Side-chain replacements in a minibinder against a Panacea domain protein

The target is the antitoxin SocA-like Panacea domain-containing protein from Methanosarcinaceae.

Target sequence: MGADKKEFILELLAGIGEIRGRTKLQKIIFLGQKELGLREIFDFDEYYYGPYAQDLTSSLDELVSEGKIIEDKIAMGDYIQYSYKLAPGYDSVSSKYIPETTMSKLCRLAKMPRSRIIDYVYRKYLPHRI

Starting binder sequence: MMEELERQYQEIVDANLPAEEALNRVRALFLEMFHAVEAMPGISTAELMEYDEALFHLANRFALRLAERYYPDDEELIARLRKP

Modelled complex:
Amino acid sequence: MGADKKEFILELLAGIGEIRGRTKLQKIIFLGQKELGLREIFDFDEYYYGPYAQDLTSSLDELVSEGKIIEDKIAMGDYIQYSYKLAPGYDSVSSKYIPETTMSKLCRLAKMPRSRIIDYVYRKYLPHRI
Amino acid sequence: MMEELERQYQEIVDANLPAEEALNRVRALFLEMFHAVEAMPGISTAELMEYDEALFHLANRFALRLAERYYPDDEELIARLRKP
């Protein structure tokens, strides 16, 4: 059960490379499941502060503690920038969860400004109305 | 600049909104700022990414201030905001 979640994250990072921030990772996987045909591996809570999957965060943390994912912390003066990438030696993950055409789309999302993705997700999927 | 942001933040606090709505208003404020930067004539992709990163983290600090001050019992929300 948990192995599917970790294997997915490893496959995704093998394809997209480095990603800055947990919010960006959360939103591109959410869009993958909602719009890009991915299996619903992660359970997104659509109730608070937009879509969020605690099981994704837990799986990421476990992979970092296991040494399979590197979490870089970069001091930017006023804030700390976090980024995630595969540790050396783990780039041989098979293409089990992400079709090649879907991976191409996820790679394009990963190269976008984080706020553009957040804006799209909130406008389309946030249940809140003002 | 920073004074205007503090003023707008204080207006959101004074409105005494549910936590989700107050945080959505902080987010909307900073997305509006992002869109203004995105529309700048001649901005490069690299410049946009740098401004976006700075704006996102600034917005997140305001959201965290709001959550810690006025919604301290929402531990899940605060944990999300501490490591964005």
């Amino acid at each position: 059960m948990g192995a599917d979640k970790k294997e997915f994250i490893l496959e995704l990072l093998a394809g997209i490379g480095e990603i800055r921030g947990r919010t960006k990772l959360q939103k591109i996987i959410f869009l993958g499941q909602k719009e890009l045909g991915l299996r619903e591996i992660f359970d997104f809570d659509e109730y608070y502060y937009g879509p969020y999957a605690q099981d994704l965060t837990s799986s990421l943390d476990e992979l970092v503690s296991e040494g399979k994912i590197i979490e870089d912390k970069i001091a930017m003066g006023d804030y700390i920038q976090y980024s995630y990438k595969l540790a050396p030696g783990y780039d041989s993950v098979s293409s089990k969860y992400i079709p090649e055409t879907t991976m191409s789309k996820l790679c394009r999302l990963a190269k976008m400004p984080r706020s553009r993705i957040i804006d799209y997700v909130y406008r389309k999927y946030l249940p809140h109305r003002i | 600049m920073m004074e205007e942001l503090e003023r707008q933040y204080q207006e959101i606090v004074d409105a005494n909104l549910p936590a989700e709505e107050a945080l959505n208003r902080v987010r909307a404020l900073f997305l509006e700022m992002f869109h203004a930067v995105e529309a700048m004539p001649g901005i490069s992709t690299a410049e946009l990414m740098e401004y976006d990163e700075a704006l996102f983290h600034l917005a997140n600090r305001f959201a965290l201030r709001l959550a810690e001050r006025y919604y301290p019992d929402d531990e899940e929300l605060i944990a999300r905001l501490r490591k964005p």

Every structure and every effect on binding described here comes from computation, not experiment.

(1) Judged against the starting design, p.Met49Thr + p.Pro84Arg confers diminished predicted binding. Binder Met49 rests against target Met112 and Pro113, whereas the shorter threonine only grazes Pro113. At the binder's tail, Arg84 gains hydrogen bonds to target Arg22 and Thr23. The lost packing may outweigh these bonds, and the start remains the working design.

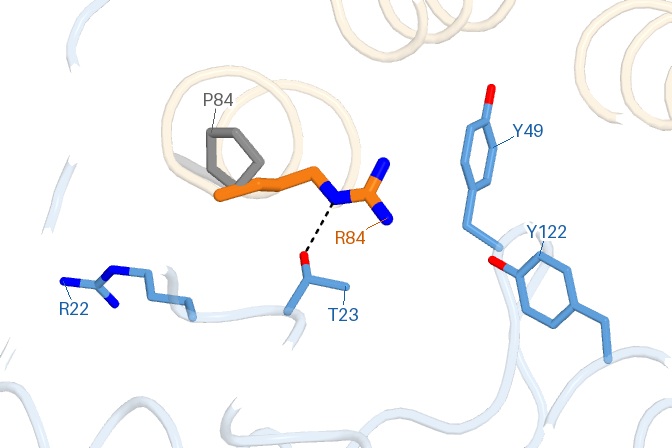
Replacement p.Pro84Arg, with the old side chain gray, the new one orange, and target Arg22, Thr23, Tyr49 and Tyr122 blue. Throughout, dashed lines are the polar contacts of just the one model drawn; only those that persist from model to model count as bonds in the text.

(2) The pair p.Glu20Val + p.Asp52Val leaves predicted affinity about as it is. Binder Asp52 hydrogen-bonds to the target's Arg114 backbone and to Ser115, which a valine side chain cannot do. New bonds from binder His57 and Arg80 may compensate, and binder Glu20 has little contact to lose. Neither replacement is kept.

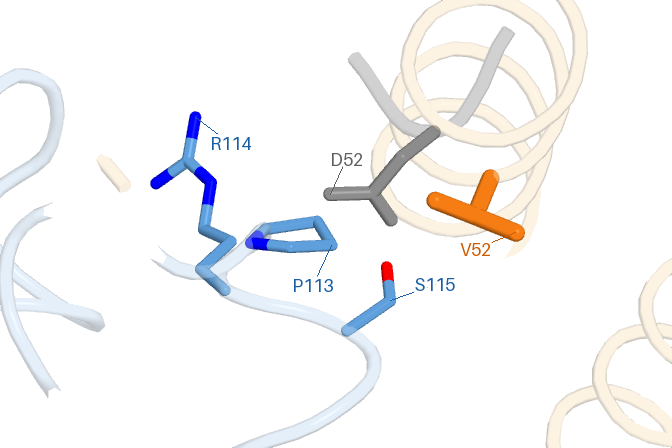
Replacement p.Asp52Val beside target Pro113, Arg114 and Ser115.

(3) Per the model, p.Phe34Arg + p.Arg80Glu + p.Leu81Phe + p.Lys83Ala probably lowers affinity greatly. The binder's Phe34 ring lies across target Pro113, Ser115 and Arg116; arginine loses much of that packing and brings a like charge near Arg116. Binder Ala83 also forfeits a salt bridge to target Glu71. Either change could contribute, and the candidate is dropped.

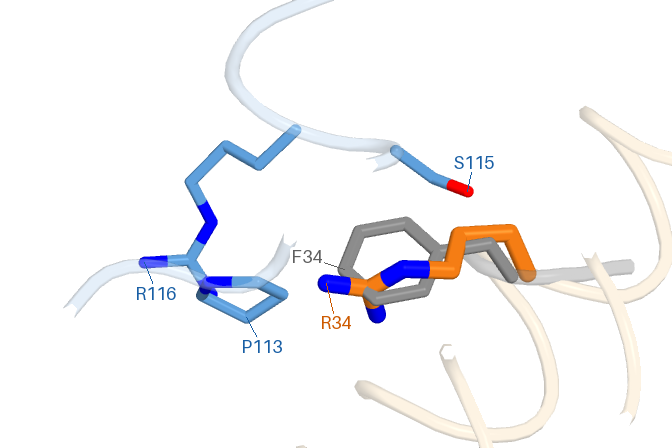
Replacement p.Phe34Arg with target Pro113, Ser115 and Arg116.

(4) Calculations indicate that p.Arg27Glu + p.Glu38Lys + p.Ala63Met + p.Arg80Ala is roughly neutral toward complex formation. Binder Lys38 gives up a salt bridge to target Arg116, while binder Glu27 gains one to target Arg129, so the charge reversals may cancel. Binder Ala80 still meets target Tyr52. The working design is unchanged.

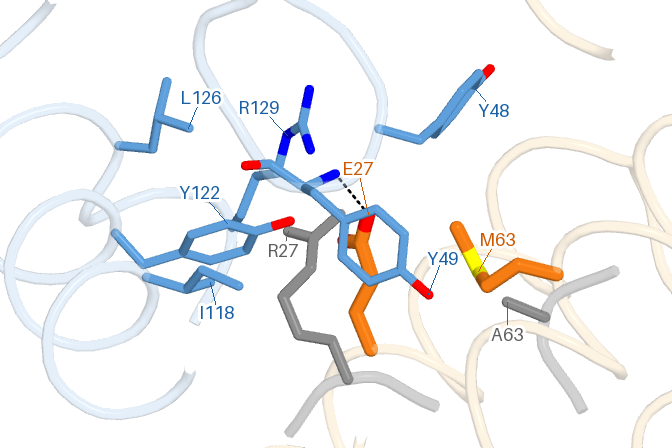
Replacements p.Arg27Glu + p.Ala63Met near target Tyr48, Tyr49, Tyr122 and Arg129.

(5) Relative to the working design, p.Met49His + p.Glu53Asn + p.His57Tyr confers improved predicted binding. Binder His49, unlike threonine, preserves contact with target Met112 and Pro113, and it adds a hydrogen bond to the target's Lys111 backbone. Binder Asn53 trades a salt bridge for hydrogen bonds to target Gln81 and Arg114, while the larger ring of binder Tyr57 spans target Tyr79 and Gln81. Adding polar bonds while keeping packing plausibly helps, and all three are carried forward.

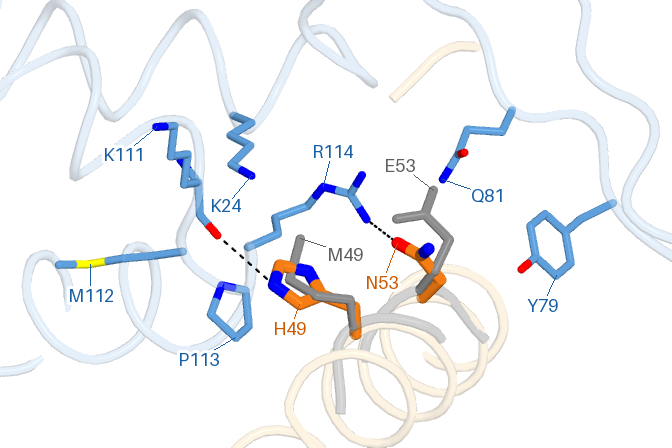
Replacements p.Met49His + p.Glu53Asn among target Tyr79, Gln81 and Lys111 to Arg114.

(6) The combination p.Ala19Phe + p.Phe34Ser + p.Asp52Asn sharply weakens expected affinity. Binder Ser34 hydrogen-bonds to target Ser115 but is too small to replace the ring, and binder Asn52 loses the bonds to the target backbone. Binder Phe19 newly reaches target Tyr48. Since valine is tolerated at position 52, the missing ring seems the likelier cause. The candidate is discarded.

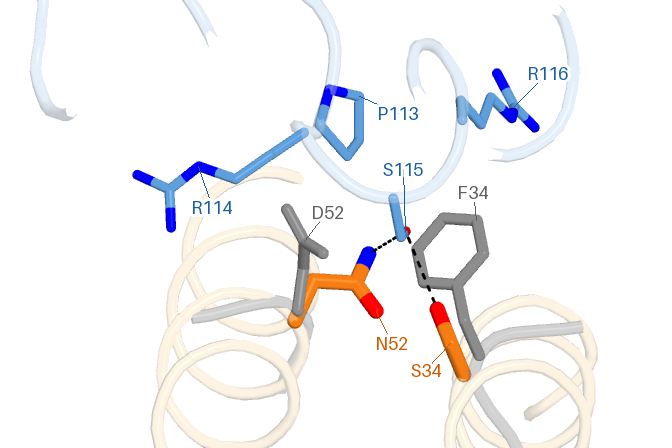
Replacements p.Phe34Ser + p.Asp52Asn against target Pro113 to Arg116.

(7) According to the model, p.Glu20Arg + p.Arg61Lys + p.Leu77Met probably does little to affinity. Binder Arg20 loses a salt bridge to target Arg129 but adds contact with target Tyr47. The other replacements are conservative: binder Lys61 still skims target Asp78, and binder Met77 still meets target Tyr48. None is adopted.

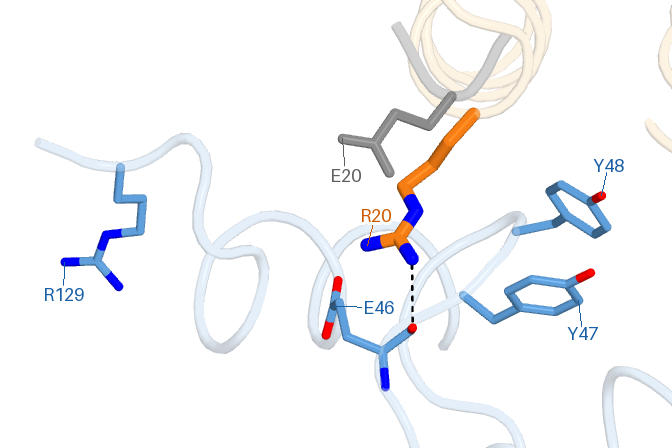
Replacement p.Glu20Arg with target Glu46, Tyr47, Tyr48 and Arg129.

(8) In the calculations, p.Leu58Ala + p.Leu77Phe favors complex formation. Binder Leu77 contacts target Tyr48, whereas phenylalanine reaches both Tyr48 and Tyr49, suggesting that a broad ring suits this aromatic loop. Binder position 58 has no lasting target contact before or after, although an indirect effect is possible. Both replacements join the working design.

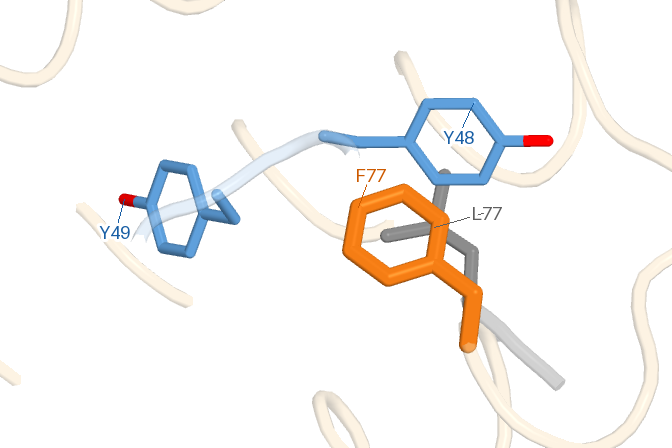
Replacement p.Leu77Phe beside target Tyr48 and Tyr49.

(9) Judged against the working design, p.Val13Ala + p.His35Asn + p.Asn60Thr + p.Phe62Tyr confers improved modelled binding. Binder Thr60 hydrogen-bonds to target Tyr49, where asparagine makes no stable contact, and the backbones of binder Leu23 and Arg27 now bond to target Tyr48. This hold on the tyrosine loop may outweigh the lost bond from binder His35 to target Asp119. Binder positions 13 and 62 stay off the interface. All four are kept.

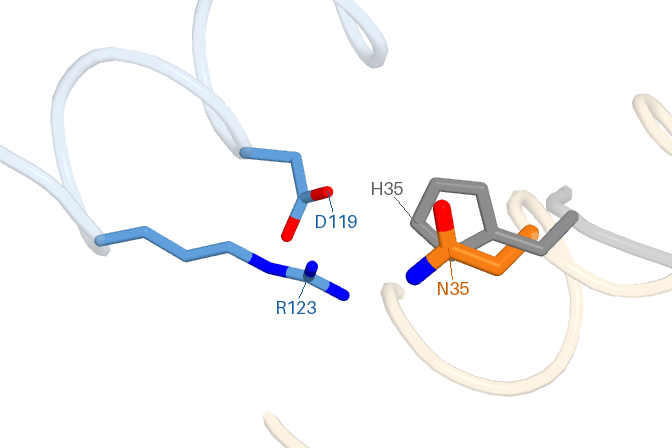
Replacement p.His35Asn with target Asp119 and Arg123.

(10) The pair p.Phe30Val + p.Phe34His greatly weakens predicted affinity. Binder Phe30 nestles against target Tyr49, Ser115 and Ile118, none of which valine steadily reaches. Binder His34, smaller and more polar than phenylalanine, retains only target Ser115. Reduced nonpolar coverage is a likely explanation, though the two effects cannot be separated. The working design stands.

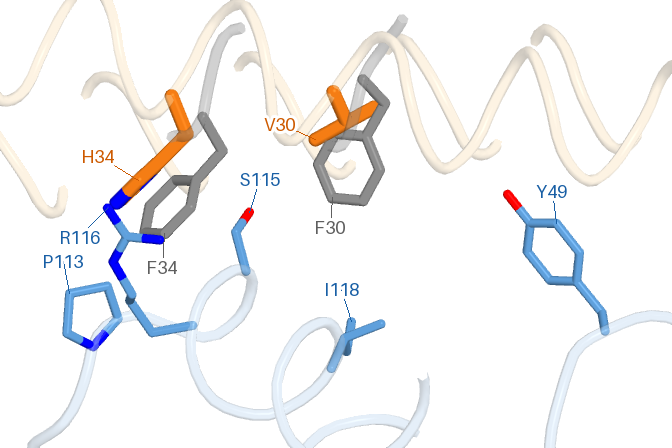
Replacements p.Phe30Val + p.Phe34His near target Tyr49, Pro113, Ser115, Arg116 and Ile118.

(11) Per the model, p.Val26Pro + p.Lys83Gly probably lowers affinity steeply. Binder Gly83 loses the salt bridge to target Glu71 and most contact with target Arg22 and Tyr82. Binder position 26 only brushes target Tyr48 either way, but proline lacks a backbone amide hydrogen and may distort the second helix. Neither is retained.

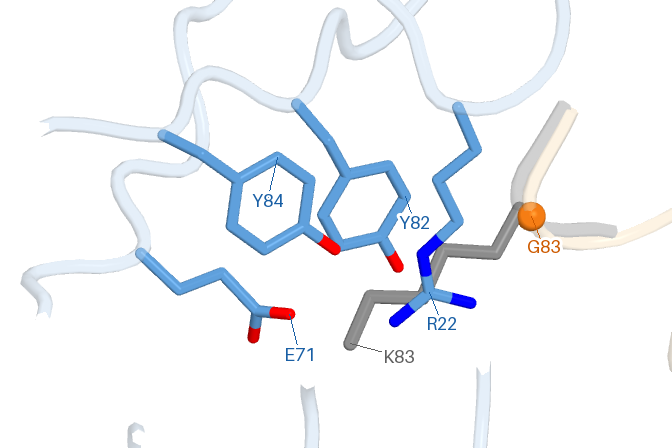
Replacement p.Lys83Gly among target Arg22, Glu71, Tyr82 and Tyr84.

(12) Calculations indicate that p.Leu31Gln + p.Asp52Asn + p.Leu81Gln strongly disfavors complex formation. In the working design, binder Leu31 meets target Asp119, binder Leu81 lies against target Tyr47 and Tyr48, and binder Asp52 now forms a salt bridge with target Arg114. The candidate cannot be placed reliably on the target, so no new contacts are available to explain the result. It is set aside.

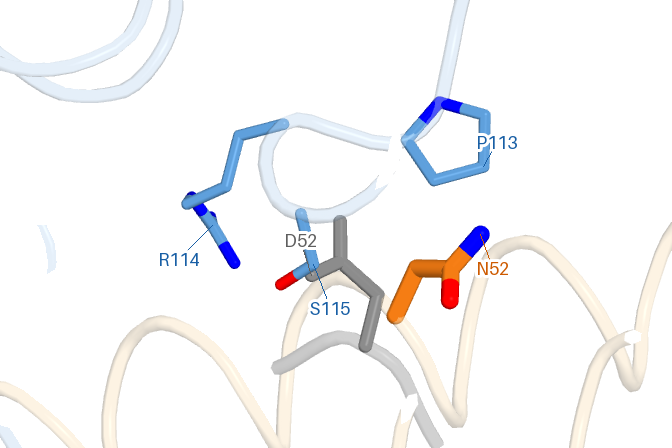
Replacement p.Asp52Asn, overlaid on the working design's pose, with target Pro113, Arg114 and Ser115.

(13) Compared with the working design, p.Phe30Ala + p.Phe56Leu confers much diminished predicted binding. Binder Ala30 falls out of contact, as valine does, while binder Leu56 keeps target Tyr49, Arg114 and Ile118 but loses Thr23. Both original rings touch target Tyr49 and Ile118, so shrinking them probably hollows out a shared nonpolar patch. Both phenylalanines stay.

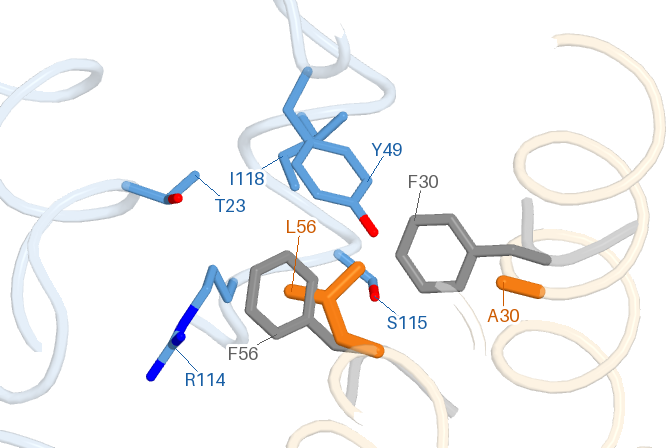
Replacements p.Phe30Ala + p.Phe56Leu with target Thr23, Tyr49, Arg114, Ser115 and Ile118.

(14) The pair p.Phe34Trp + p.Glu76Leu leaves computed affinity essentially as is. Binder Trp34 covers target Pro113, Ser115 and Arg116 just as phenylalanine does, consistent with a preference for a large aromatic group. Binder Leu76 loosens contact with target Gln54, while binder Asn35 gains hydrogen bonds to target Asp119 and Arg123. The candidate is not carried forward.

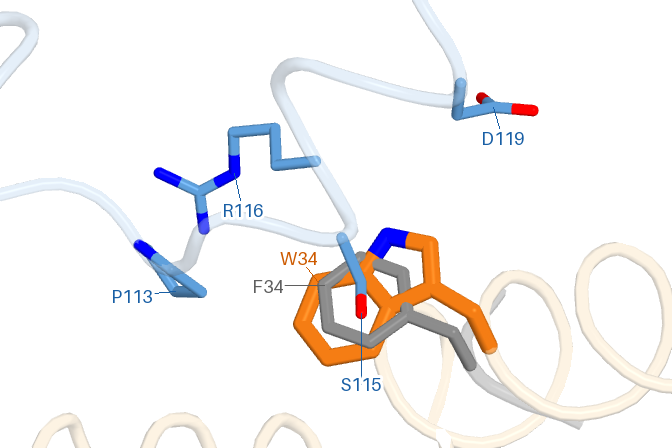
Replacement p.Phe34Trp against target Pro113, Ser115, Arg116 and Asp119.

(15) According to the model, p.Leu31Tyr + p.Arg80Val probably lowers affinity. Binder Tyr31 adds contact with target Ile118 and Tyr122, but binder Arg27 loses its hold on the latter. Binder Val80 surrenders a salt bridge to target Asp45 and hydrogen bonds to target Tyr47 and Gln54. The starting design lacks this polar network, which may explain why alanine is tolerated there. The working design is retained.

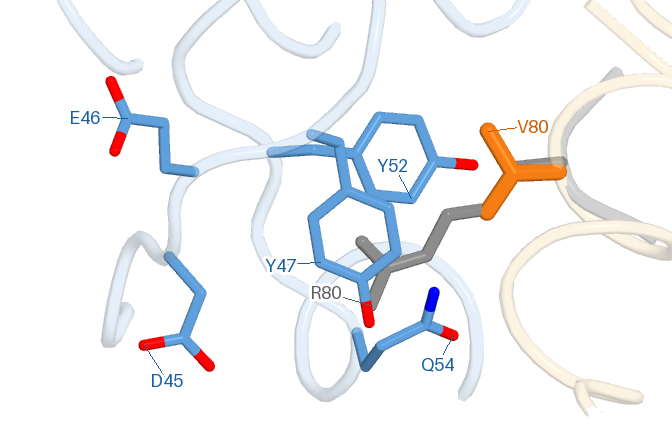
Replacement p.Arg80Val near target Asp45, Tyr47, Tyr52 and Gln54.

(16) In the calculations, p.Glu38Arg + p.Thr60Tyr + p.Leu81Phe heavily disfavors complex formation. Binder Tyr60 bonds to target Thr23 instead of Tyr49, binder Phe81 loses target Tyr47, and binder Arg38 sets a like charge beside target Arg116. Lysine is tolerated at position 38, where it stays clear of the target, so close repulsion or a loosened tyrosine loop may matter more than the lost salt bridge. None is kept.

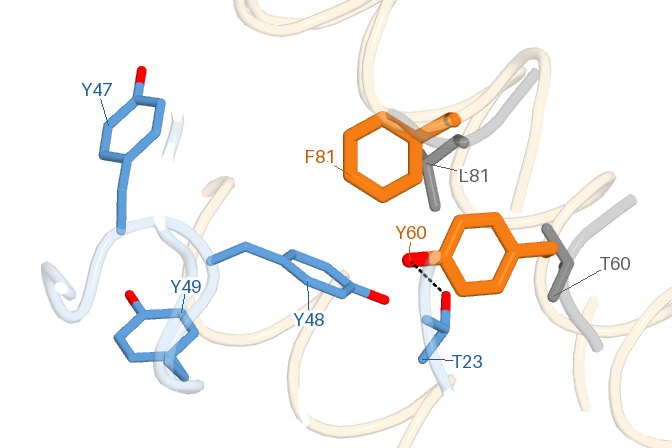
Replacements p.Thr60Tyr + p.Leu81Phe with target Thr23, Tyr47, Tyr48 and Tyr49.

The best design overall combines the replacements of candidates 5, 8 and 9. It is predicted to bind far better than the start, with a confidently modelled interface.

Final binder sequence: MMEELERQYQEIADANLPAEEALNRVRALFLEMFNAVEAMPGISTAELHEYDNALFYAATRYALRLAERYYPDDEEFIARLRKP

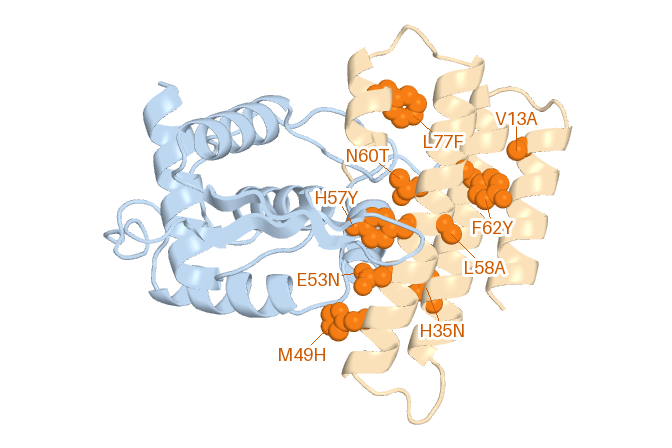
The whole final complex, with the target pale blue, the binder pale orange, and side chains that differ from the start as orange spheres.

The predictions favor an aromatic core, although every candidate combines replacements and single-position preferences remain inferences. Binder Phe30 and Phe56 cover target Tyr49 and Ile118, and phenylalanine or tryptophan at binder position 34 covers target Pro113, Ser115 and Arg116. The target loop from Tyr47 to Tyr49 suits nonpolar binder residues such as Leu23, Phe77 and Leu81, together with a small hydrogen-bonding residue such as Thr60.

Around this core, the favored binder presents His49, Asn53 and Tyr57, which together combine packing and hydrogen bonds at target Tyr79, Gln81 and Lys111 to Arg114. Binder Glu38, Asp52, Arg80 and Lys83 complement target Arg116, Arg114, Asp45 and Glu71, respectively, though the first three appear replaceable in the starting design. The predictions argue against shrinking the core rings, placing arginine close to target Arg116, putting a bulky ring at position 60, replacing Leu81, truncating Lys83, or introducing proline into the binder's second helix.